Q: A histidine in a loop, beside a stretch of greasy helical surface, marks this site on the Sel1 repeat from Budvicia aquatica. Here are the target and a nanobody designed against it.

Target: MNNPDINLSTILSDVFKKTSKKAEQGNADEQFHLGIMYVMGHGTDRDFTKARLWFEKAANQDNSLAKTAVAYLDKINPVA

Starting nanobody: QVQLQESGGGLVQAGGSLRLSCAASGSSISLYPVDWDRQAPGKQRELVATIISGGLTKYADSVKGRFTISRDNAKNTVYLQMNSLKPEDTAVYYCNAYGRPGGGPFLFYWGQGTQVTVSS

The predicted pose of the binder on its target:
């Protein structure tokens, strides 16, 4: 069971769990990271709605990258 | 601060090949995981391939065996070699670089995309 794809999936799943916990606790950097994980499908299924919600939480805490990420997400996956 | 520029898109017949380039400036691309995504008209953006800073790769099932992601640190560029192209591969292809270089804040950079059109 030494498939590189399996090893990457395990690493990403562990990162997702740790990032989610810290984002739930209010850490703005981790909220931005979690939003990106939902955009990329890292450790989770892709979910642009959840990504936007986490980016907005981080942006409300003055994370400038999260503000840029919301604009980027609108470009690549507009809500309408 | 990293800037990404995709190139190499174009019109190609089914069964043909293209190599997309994602050239980075402002920092070494080797510090970042890089994804290639694609978005066809009217469809959601989907992951195509990933290469992480340790060199591990991941591919979407629809492209596995046909596409190869690679990195050339000397040219500061990530490539997507696309073989055996199908009309279903028609999309705008985007590269993204992200991660925590040096253990710092999480960073995310994207390119503006390059069009790939595969005709039957």
């Amino acid at each position: 069971m030494n498939n590189p794809d399996i090893n990457l999936s395990t690493i990403l799943s562990d990162v997702f769990k740790k990032t989610s916990k810290k984002a739930e606790q209010g850490n703005a950097d981790e909220q931005f990271h979690l939003g990106i994980m939902y955009v990329m499908g890292h450790g989770t299924d892709r979910d642009f709605t959840k990504a936007r919600l986490w980016f907005e939480k981080a942006a409300n805490q003055d994370n400038s990258l999260a503000k840029t990420a919301v604009a980027y997400l609108d470009k690549i996956n507009p809500v309408a | 601060q990293v800037q990404l520029q995709e190139s190499g898109g174009g019109l190609v017949q089914a069964g043909g090949s293209l190599r997309l380039s994602c050239a980075a400036s402002g920092s070494s691309i080797s510090l970042y995981p890089v994804d290639w995504d694609r978005q066809a008209p009217g469809k959601q953006r989907e992951l195509v391939a990933t290469i992480i800073s340790g060199g591990l790769t991941k591919y979407a099932d629809s492209v596995k065996g046909r596409f190869t992601i690679s990195r050339d640190n000397a040219k500061n560029t990530v490539y997507l070699q696309m073989n055996s192209l199908k009309p279903e591969d028609t999309a705008v292809y985007y590269c993204n670089a992200y991660g925590r270089p040096g253990g710092g804040p999480f960073l995310f950079y994207w390119g503006q995309g390059t069009q790939v059109t595969v005709s039957s």

How should I read what follows?

A: Every structure is a model, and every effect on binding is computed from those models rather than measured. Replacements are always in the nanobody, numbered sequentially along its chain.

Q: Pro33, in CDR1, has no lasting target contact. With p.Pro33Ser, is the predicted binder stronger or weaker than the start?

A: Stronger, so this becomes the running best. Ser33 makes no lasting contact either, but framework Trp110 gains target Ile36 and Val39, while nanobody Asn96 leaves target Met40. Removing proline's constraint may let the nanobody settle differently.

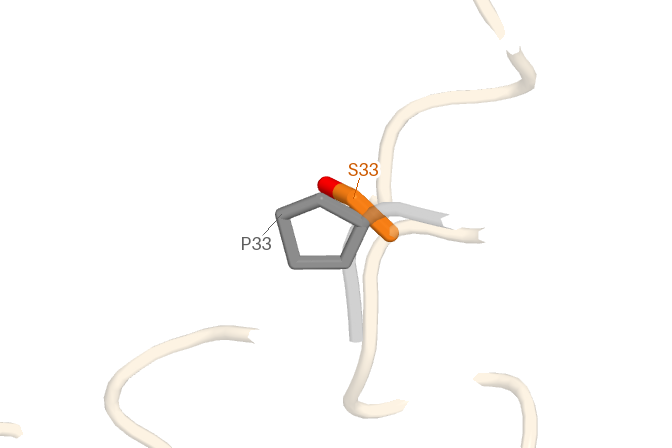
Position 33 in p.Pro33Ser, with the old side chain gray and the new one orange; target residues, blue elsewhere, are too distant to appear. Each close-up shows one of several predicted models, with close polar atoms joined by dashes; the description keeps to bonds found in a majority of the models.

Q: Gly54 in CDR2 has no stable contact, and Leu107 in CDR3 grazes target Leu65. Does p.Gly54Asp+p.Leu107Ile gain or lose predicted affinity?

A: It gains, and both replacements carry forward. Their contacts are essentially unchanged, so the gain is unexplained and neither can take the credit alone.

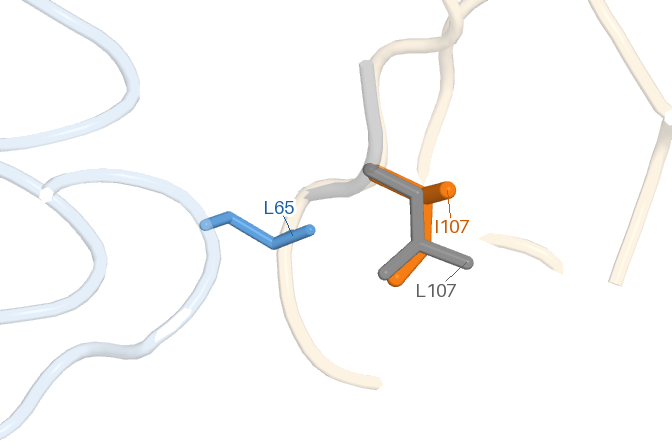
The p.Leu107Ile replacement beside target Leu65.

Q: Phe106 in CDR3 rests against target Phe32, His33 and Ile36, and its backbone hydrogen-bonds to target Asp29. How does p.Phe106Tyr stack up against the running best?

A: Far behind in predicted binding, although the same contacts remain. Perhaps the added hydroxyl is costly to bury against this largely nonpolar patch.

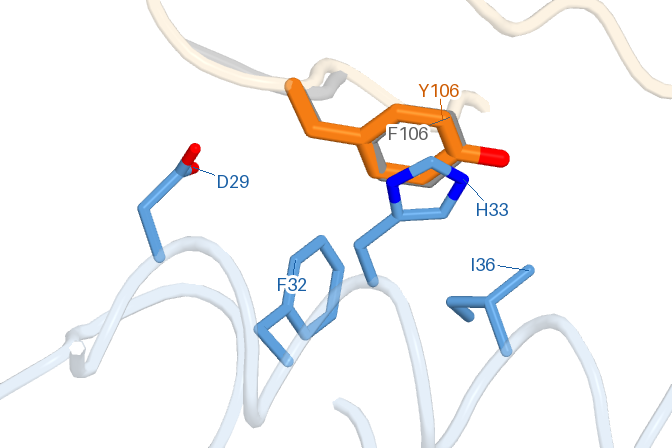
The p.Phe106Tyr replacement with target Asp29, Phe32, His33 and Ile36.

Q: In CDR3, Tyr98 lies against target His42, and Ile107 brushes target Leu65. Would p.Tyr98Lys+p.Ile107Val make a stronger or weaker binder?

A: Much weaker, by prediction. The mutant has no reliably modelled binding position, so its contacts cannot be read, nor the blame divided.

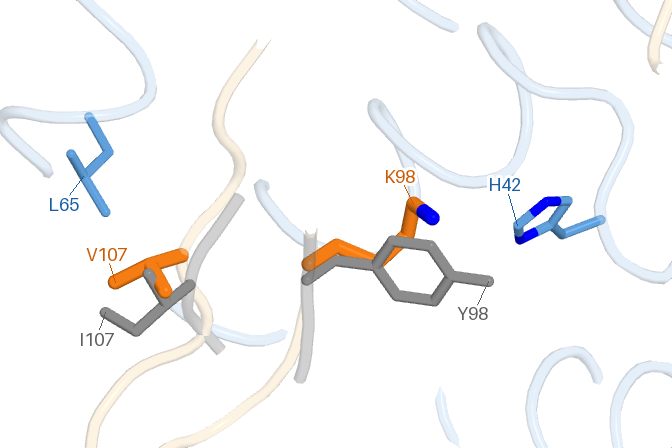
The p.Tyr98Lys+p.Ile107Val replacements with target His42 and Leu65.

Q: Does p.Tyr98Asn alone, changing that partner of target His42, lose or gain affinity?

A: It is predicted to lose a great deal. Asn98 hardly reaches the histidine, which suggests that a short amide cannot replace the ring's broad surface.

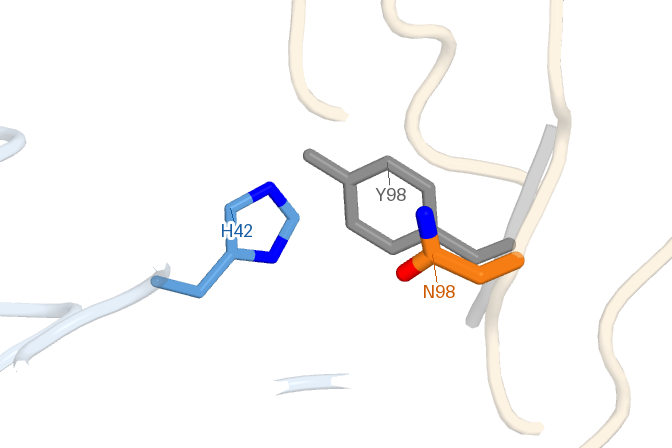
The p.Tyr98Asn replacement beside target His42.

Q: Ile52 in CDR2 sits against target Leu8. Where does p.Ile52Tyr stand against the running best?

A: Behind it in the predictions. Despite its size, Tyr52 only skims Leu8, so the ring probably fits this spot poorly.

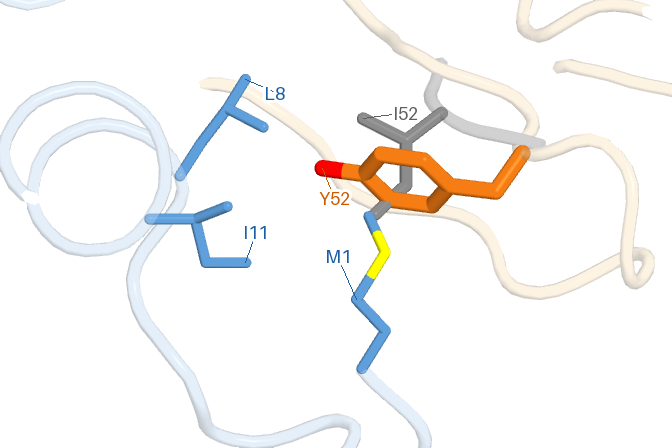
The p.Ile52Tyr replacement with target Met1, Leu8 and Ile11.

Q: Arg100 in CDR3 forms salt bridges with target Asp29 and Glu30 and a hydrogen bond with target His33. If it changes along with Ile52, the partner of target Leu8, is p.Ile52Ser+p.Arg100Tyr stronger or weaker?

A: Far weaker, as modelled. Ser52 loses Leu8, and Tyr100 bonds to and leans on His33 but makes no salt bridges. Nanobody Lys64 also loses its salt bridge to target Asp5, and Phe106 its backbone bond to Asp29. Either replacement could contribute.

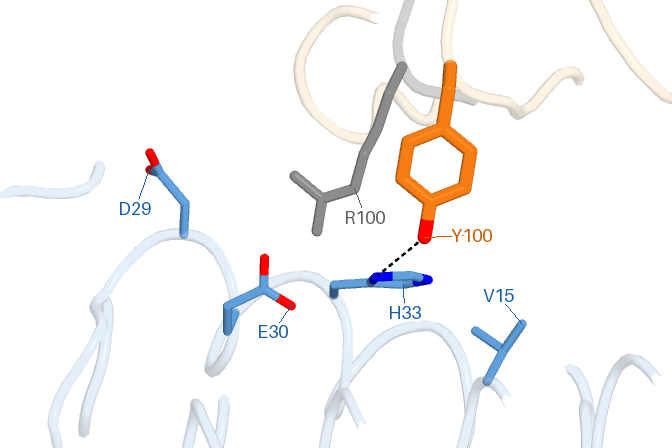
The p.Arg100Tyr replacement with target Val15, Asp29, Glu30 and His33.

Q: Asp35 in CDR1 touches target Met40 and hydrogen-bonds to target His42, which Tyr98 also meets. Does p.Asp35Tyr+p.Tyr98Ile gain or lose affinity?

A: Predicted affinity falls sharply. Tyr35 keeps Met40 and Ile98 meets target Ile36 and Met40, but neither holds His42. Nanobody Arg100, Phe106 and Phe108 each give up a contact too. Extra greasy contact seems a poor trade for the histidine.

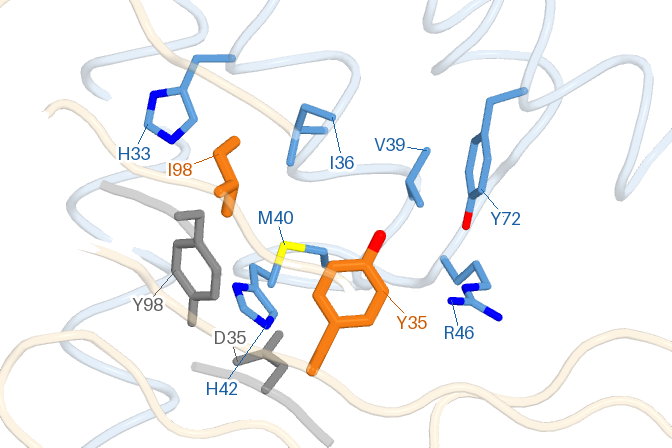
The p.Asp35Tyr+p.Tyr98Ile replacements with target residues including Ile36, Met40 and His42.

Q: How does p.Asp35Met compare, changing only that neighbor of target Met40 and His42?

A: It is computed to be far behind the running best. Met35 keeps Met40 but loses the bond to His42. Tyr98 picks up a bond to that histidine and touches target Ile36, while Arg100 loses target His33 and Phe108 loses target Phe32. Aspartate's bond may help keep the surrounding contacts aligned.

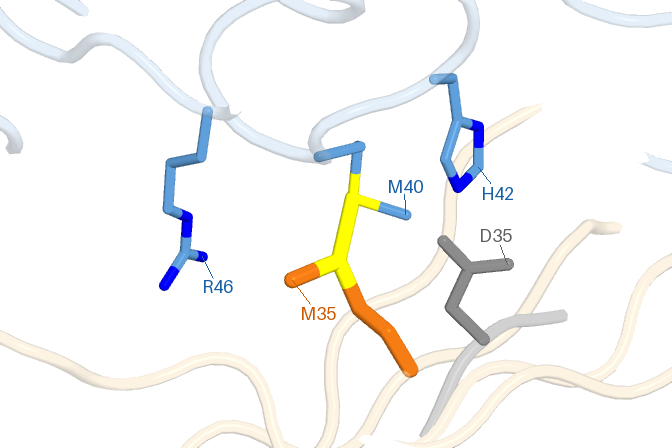
The p.Asp35Met replacement with target Met40, His42 and Arg46.

Q: Would p.Arg100Tyr by itself, at the contact with target Asp29, Glu30 and His33, be stronger or weaker?

A: Much weaker, the predictions say, even without Ser52. Tyr100 hydrogen-bonds to Glu30 and nanobody Pro105 meets Asp29, but the salt bridges go, as do Phe106's backbone bond and Trp110's contact with target Ala69. A neutral ring apparently cannot replace the charge.

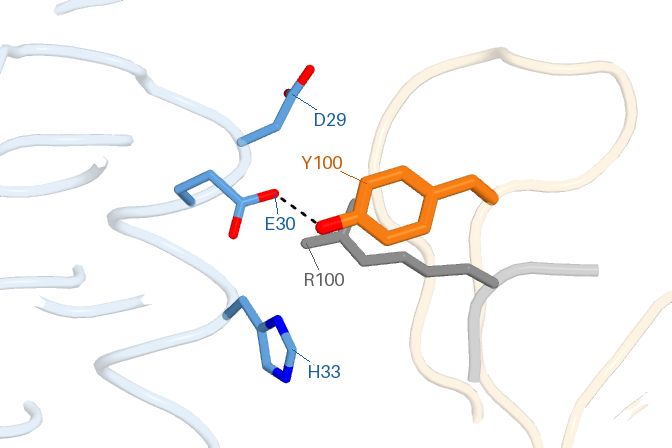
The p.Arg100Tyr replacement with target Asp29, Glu30 and His33.

Q: Tyr59 in CDR2 has only a glancing contact with target Asp5. Does p.Tyr59Trp lose or gain affinity?

A: It loses predicted affinity. Trp59 has no lasting contact, and nanobody Lys64 parts from Asp5. The larger ring may disturb that salt bridge.

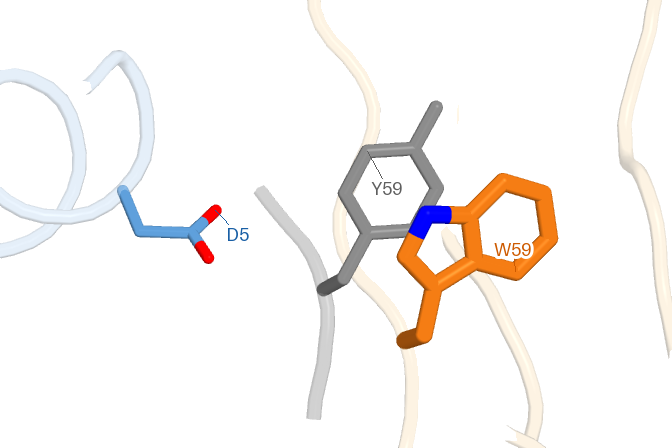
The p.Tyr59Trp replacement near target Asp5.

Q: How does p.Arg100Asn stack up, replacing the arginine that holds target Asp29, Glu30 and His33?

A: Far behind, as modelled. Asn100 holds none of them, probably being too short as well as uncharged. The losses spread: Asp35's bond to target His42, Ile52's contact with target Leu8 and Lys64's bridge to target Asp5 all disappear.

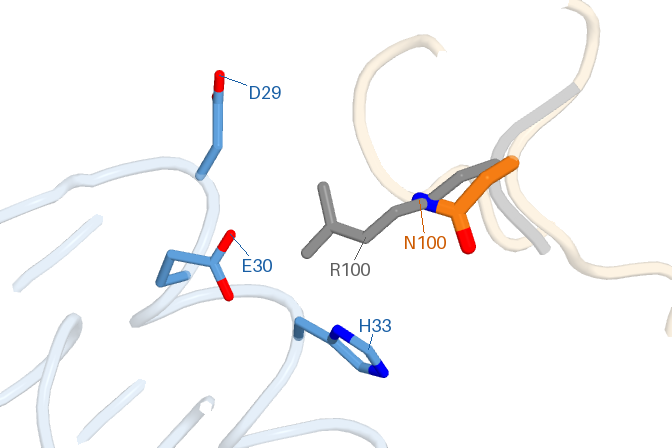
The p.Arg100Asn replacement with target Asp29, Glu30 and His33.

Q: Pro105 in CDR3 just brushes target Asp29. Would p.Pro105His be stronger or weaker?

A: Neither; predicted binding is comparable, and proline stays. His105 lies more fully against Asp29, but that added contact seems to bring no net benefit.

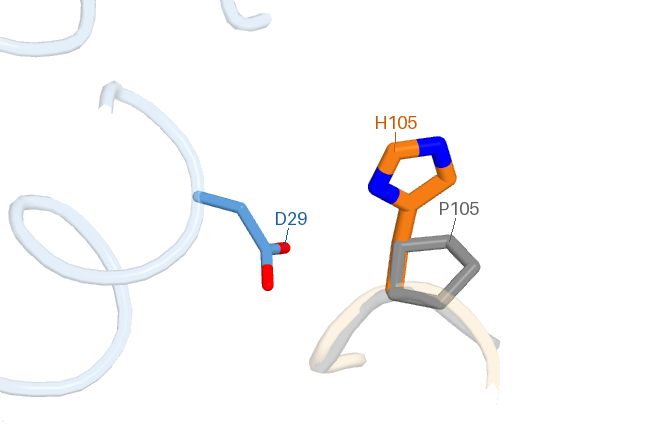
The p.Pro105His replacement beside target Asp29.

Q: Back at Ile52, against target Leu8, does p.Ile52Thr gain or lose affinity?

A: It gains predicted affinity and becomes the running best. Thr52 still meets Leu8. Its compact, branched shape may preserve a fit that tyrosine and serine miss, though the contacts do not explain its advantage over isoleucine.

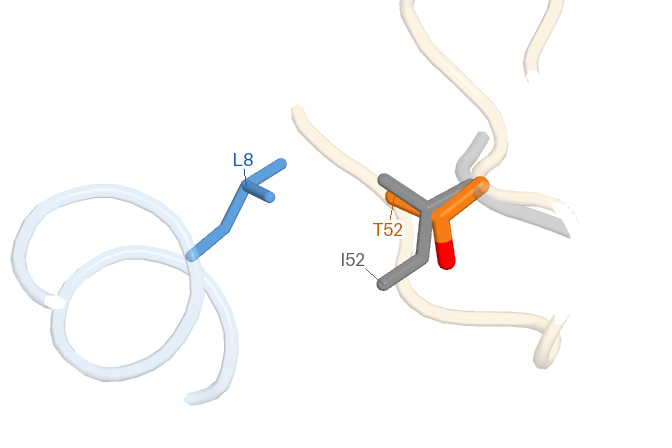
The p.Ile52Thr replacement beside target Leu8.

Q: With Thr52 in place, Arg100 still holds target Asp29, Glu30 and His33. How does p.Arg100Tyr compare now?

A: Far behind in the predictions. Tyr100 hydrogen-bonds to Glu30 and His33 and leans on the latter, and Pro105 meets Asp29. Yet the salt bridges and Phe106's backbone bond are again missing, and the new contacts apparently cannot compensate.

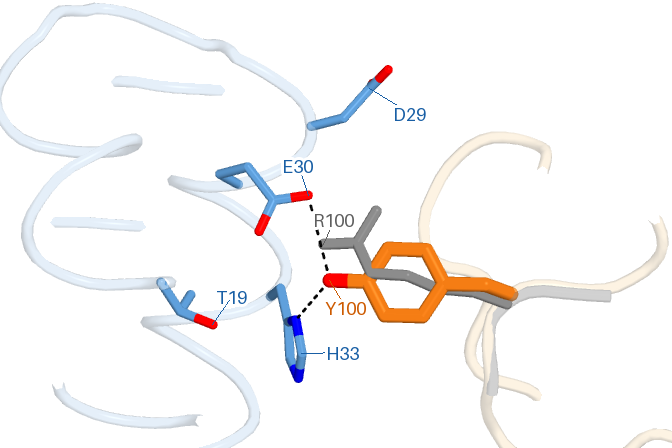
The p.Arg100Tyr replacement with target Thr19, Asp29, Glu30 and His33.

Q: If Tyr98, lying against target His42, undergoes p.Tyr98Gln, is the binder stronger or weaker?

A: Predicted to be weaker. Gln98 hydrogen-bonds to His42, which may explain a milder loss than asparagine's, but the ring's surface still seems preferable.

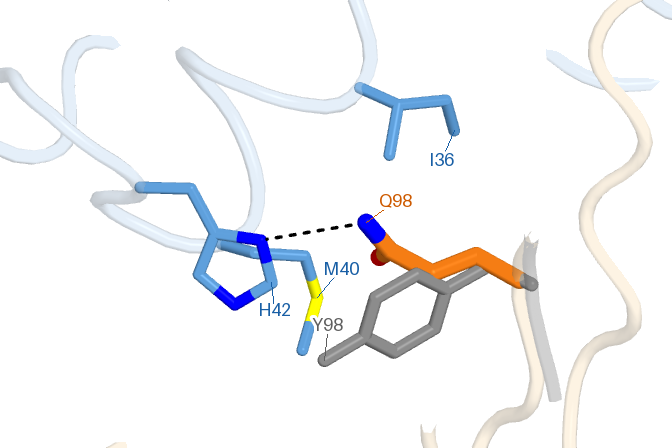
The p.Tyr98Gln replacement with target Ile36, Met40 and His42.

Q: Does p.Arg100Gln, at the link to target Asp29, Glu30 and His33, lose or gain affinity?

A: It loses, by computation, though less severely than tyrosine or asparagine. Gln100 only grazes His33, and Phe106's backbone bond to Asp29 goes. Length and polarity appear insufficient without positive charge.

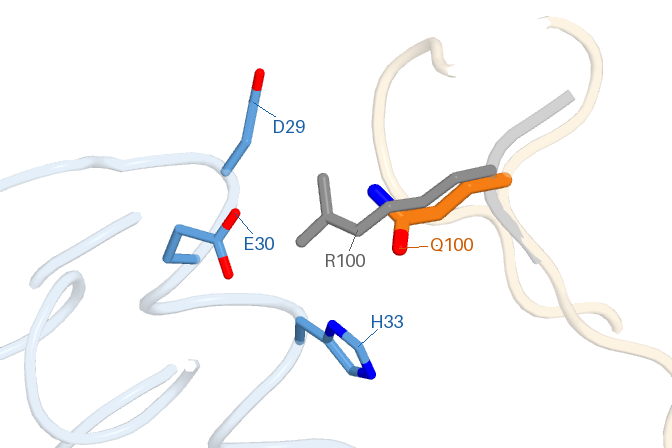
The p.Arg100Gln replacement with target Asp29, Glu30 and His33.

Q: Phe106 covers target Phe32, His33 and Ile36, with its backbone bonded to target Asp29. How does p.Phe106Met stack up?

A: Far behind in predicted binding. Met106 keeps the other contacts but loses Ile36, while framework Arg45 gains target Phe48. Together with the tyrosine mutant, this suggests the patch needs a flat, wholly nonpolar ring.

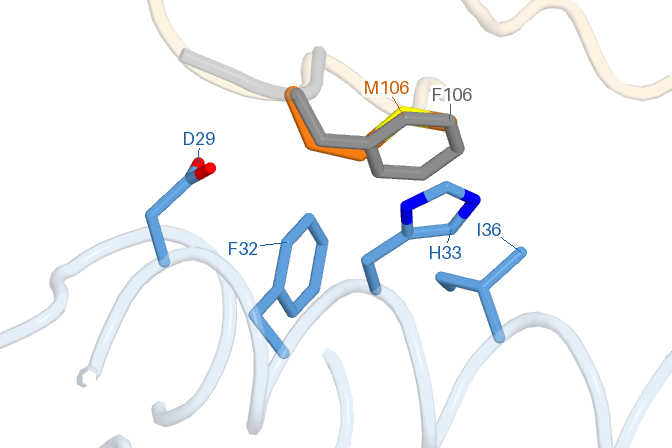
The p.Phe106Met replacement with target Asp29, Phe32, His33 and Ile36.

Q: Phe108 in CDR3 nestles against target Phe32, Ile36 and Met40. Would p.Phe108Trp be stronger or weaker?

A: Far weaker, as predicted. Trp108 keeps Ile36 and Met40 and reaches target Val39 and Tyr72, but leaves Phe32, and nanobody Trp110 loses Ile36. The bigger ring probably crowds its neighbor.

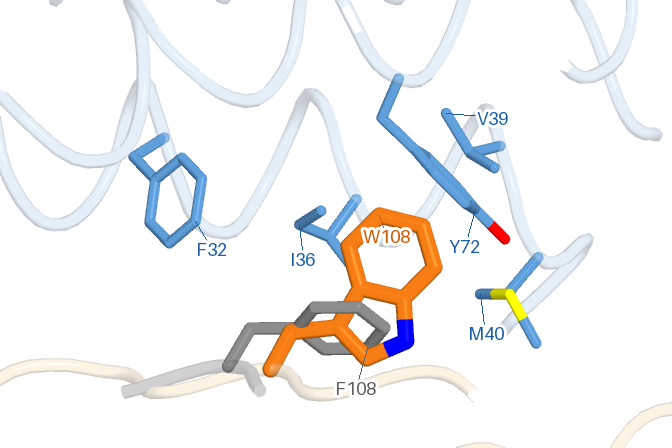
The p.Phe108Trp replacement with target Phe32, Ile36, Val39, Met40 and Tyr72.

Q: Which design is best overall?

A: The one carrying p.Pro33Ser+p.Ile52Thr+p.Gly54Asp+p.Leu107Ile. It is predicted to bind far better than the start, with moderate confidence in the modelled interface.

Final nanobody: QVQLQESGGGLVQAGGSLRLSCAASGSSISLYSVDWDRQAPGKQRELVATITSDGLTKYADSVKGRFTISRDNAKNTVYLQMNSLKPEDTAVYYCNAYGRPGGGPFIFYWGQGTQVTVSS

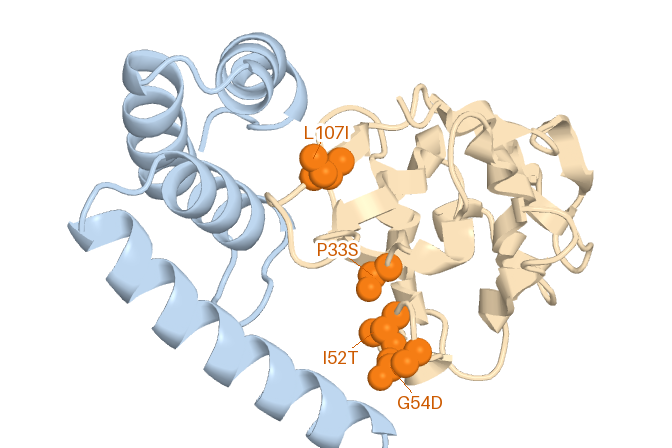
The whole final complex, target pale blue and nanobody pale orange, with side chains that differ from the start as orange spheres.

Q: What does this target want from a binder?

A: The predictions favor arginine at 100 facing target Asp29, Glu30 and His33, and phenylalanines at 106 and 108 covering the patch around target Phe32 and Ile36, with Trp110 alongside. For target His42, they favor a hydrogen bond from Asp35 and the ring of Tyr98. Target Leu8 suits a compact threonine at 52, accompanied by Leu56 and Lys58. Salt bridges from nanobody Asp37 to target Arg46 and from Lys64 to target Asp5 complete the interface, though neither nanobody residue is varied here.

The predicted gains come from modest changes outside the central contacts. The predictions argue against neutralizing Arg100 or Asp35, removing the ring at 98 or 106, adding a hydroxyl at 106, and adding bulk at 52, 59 or 108.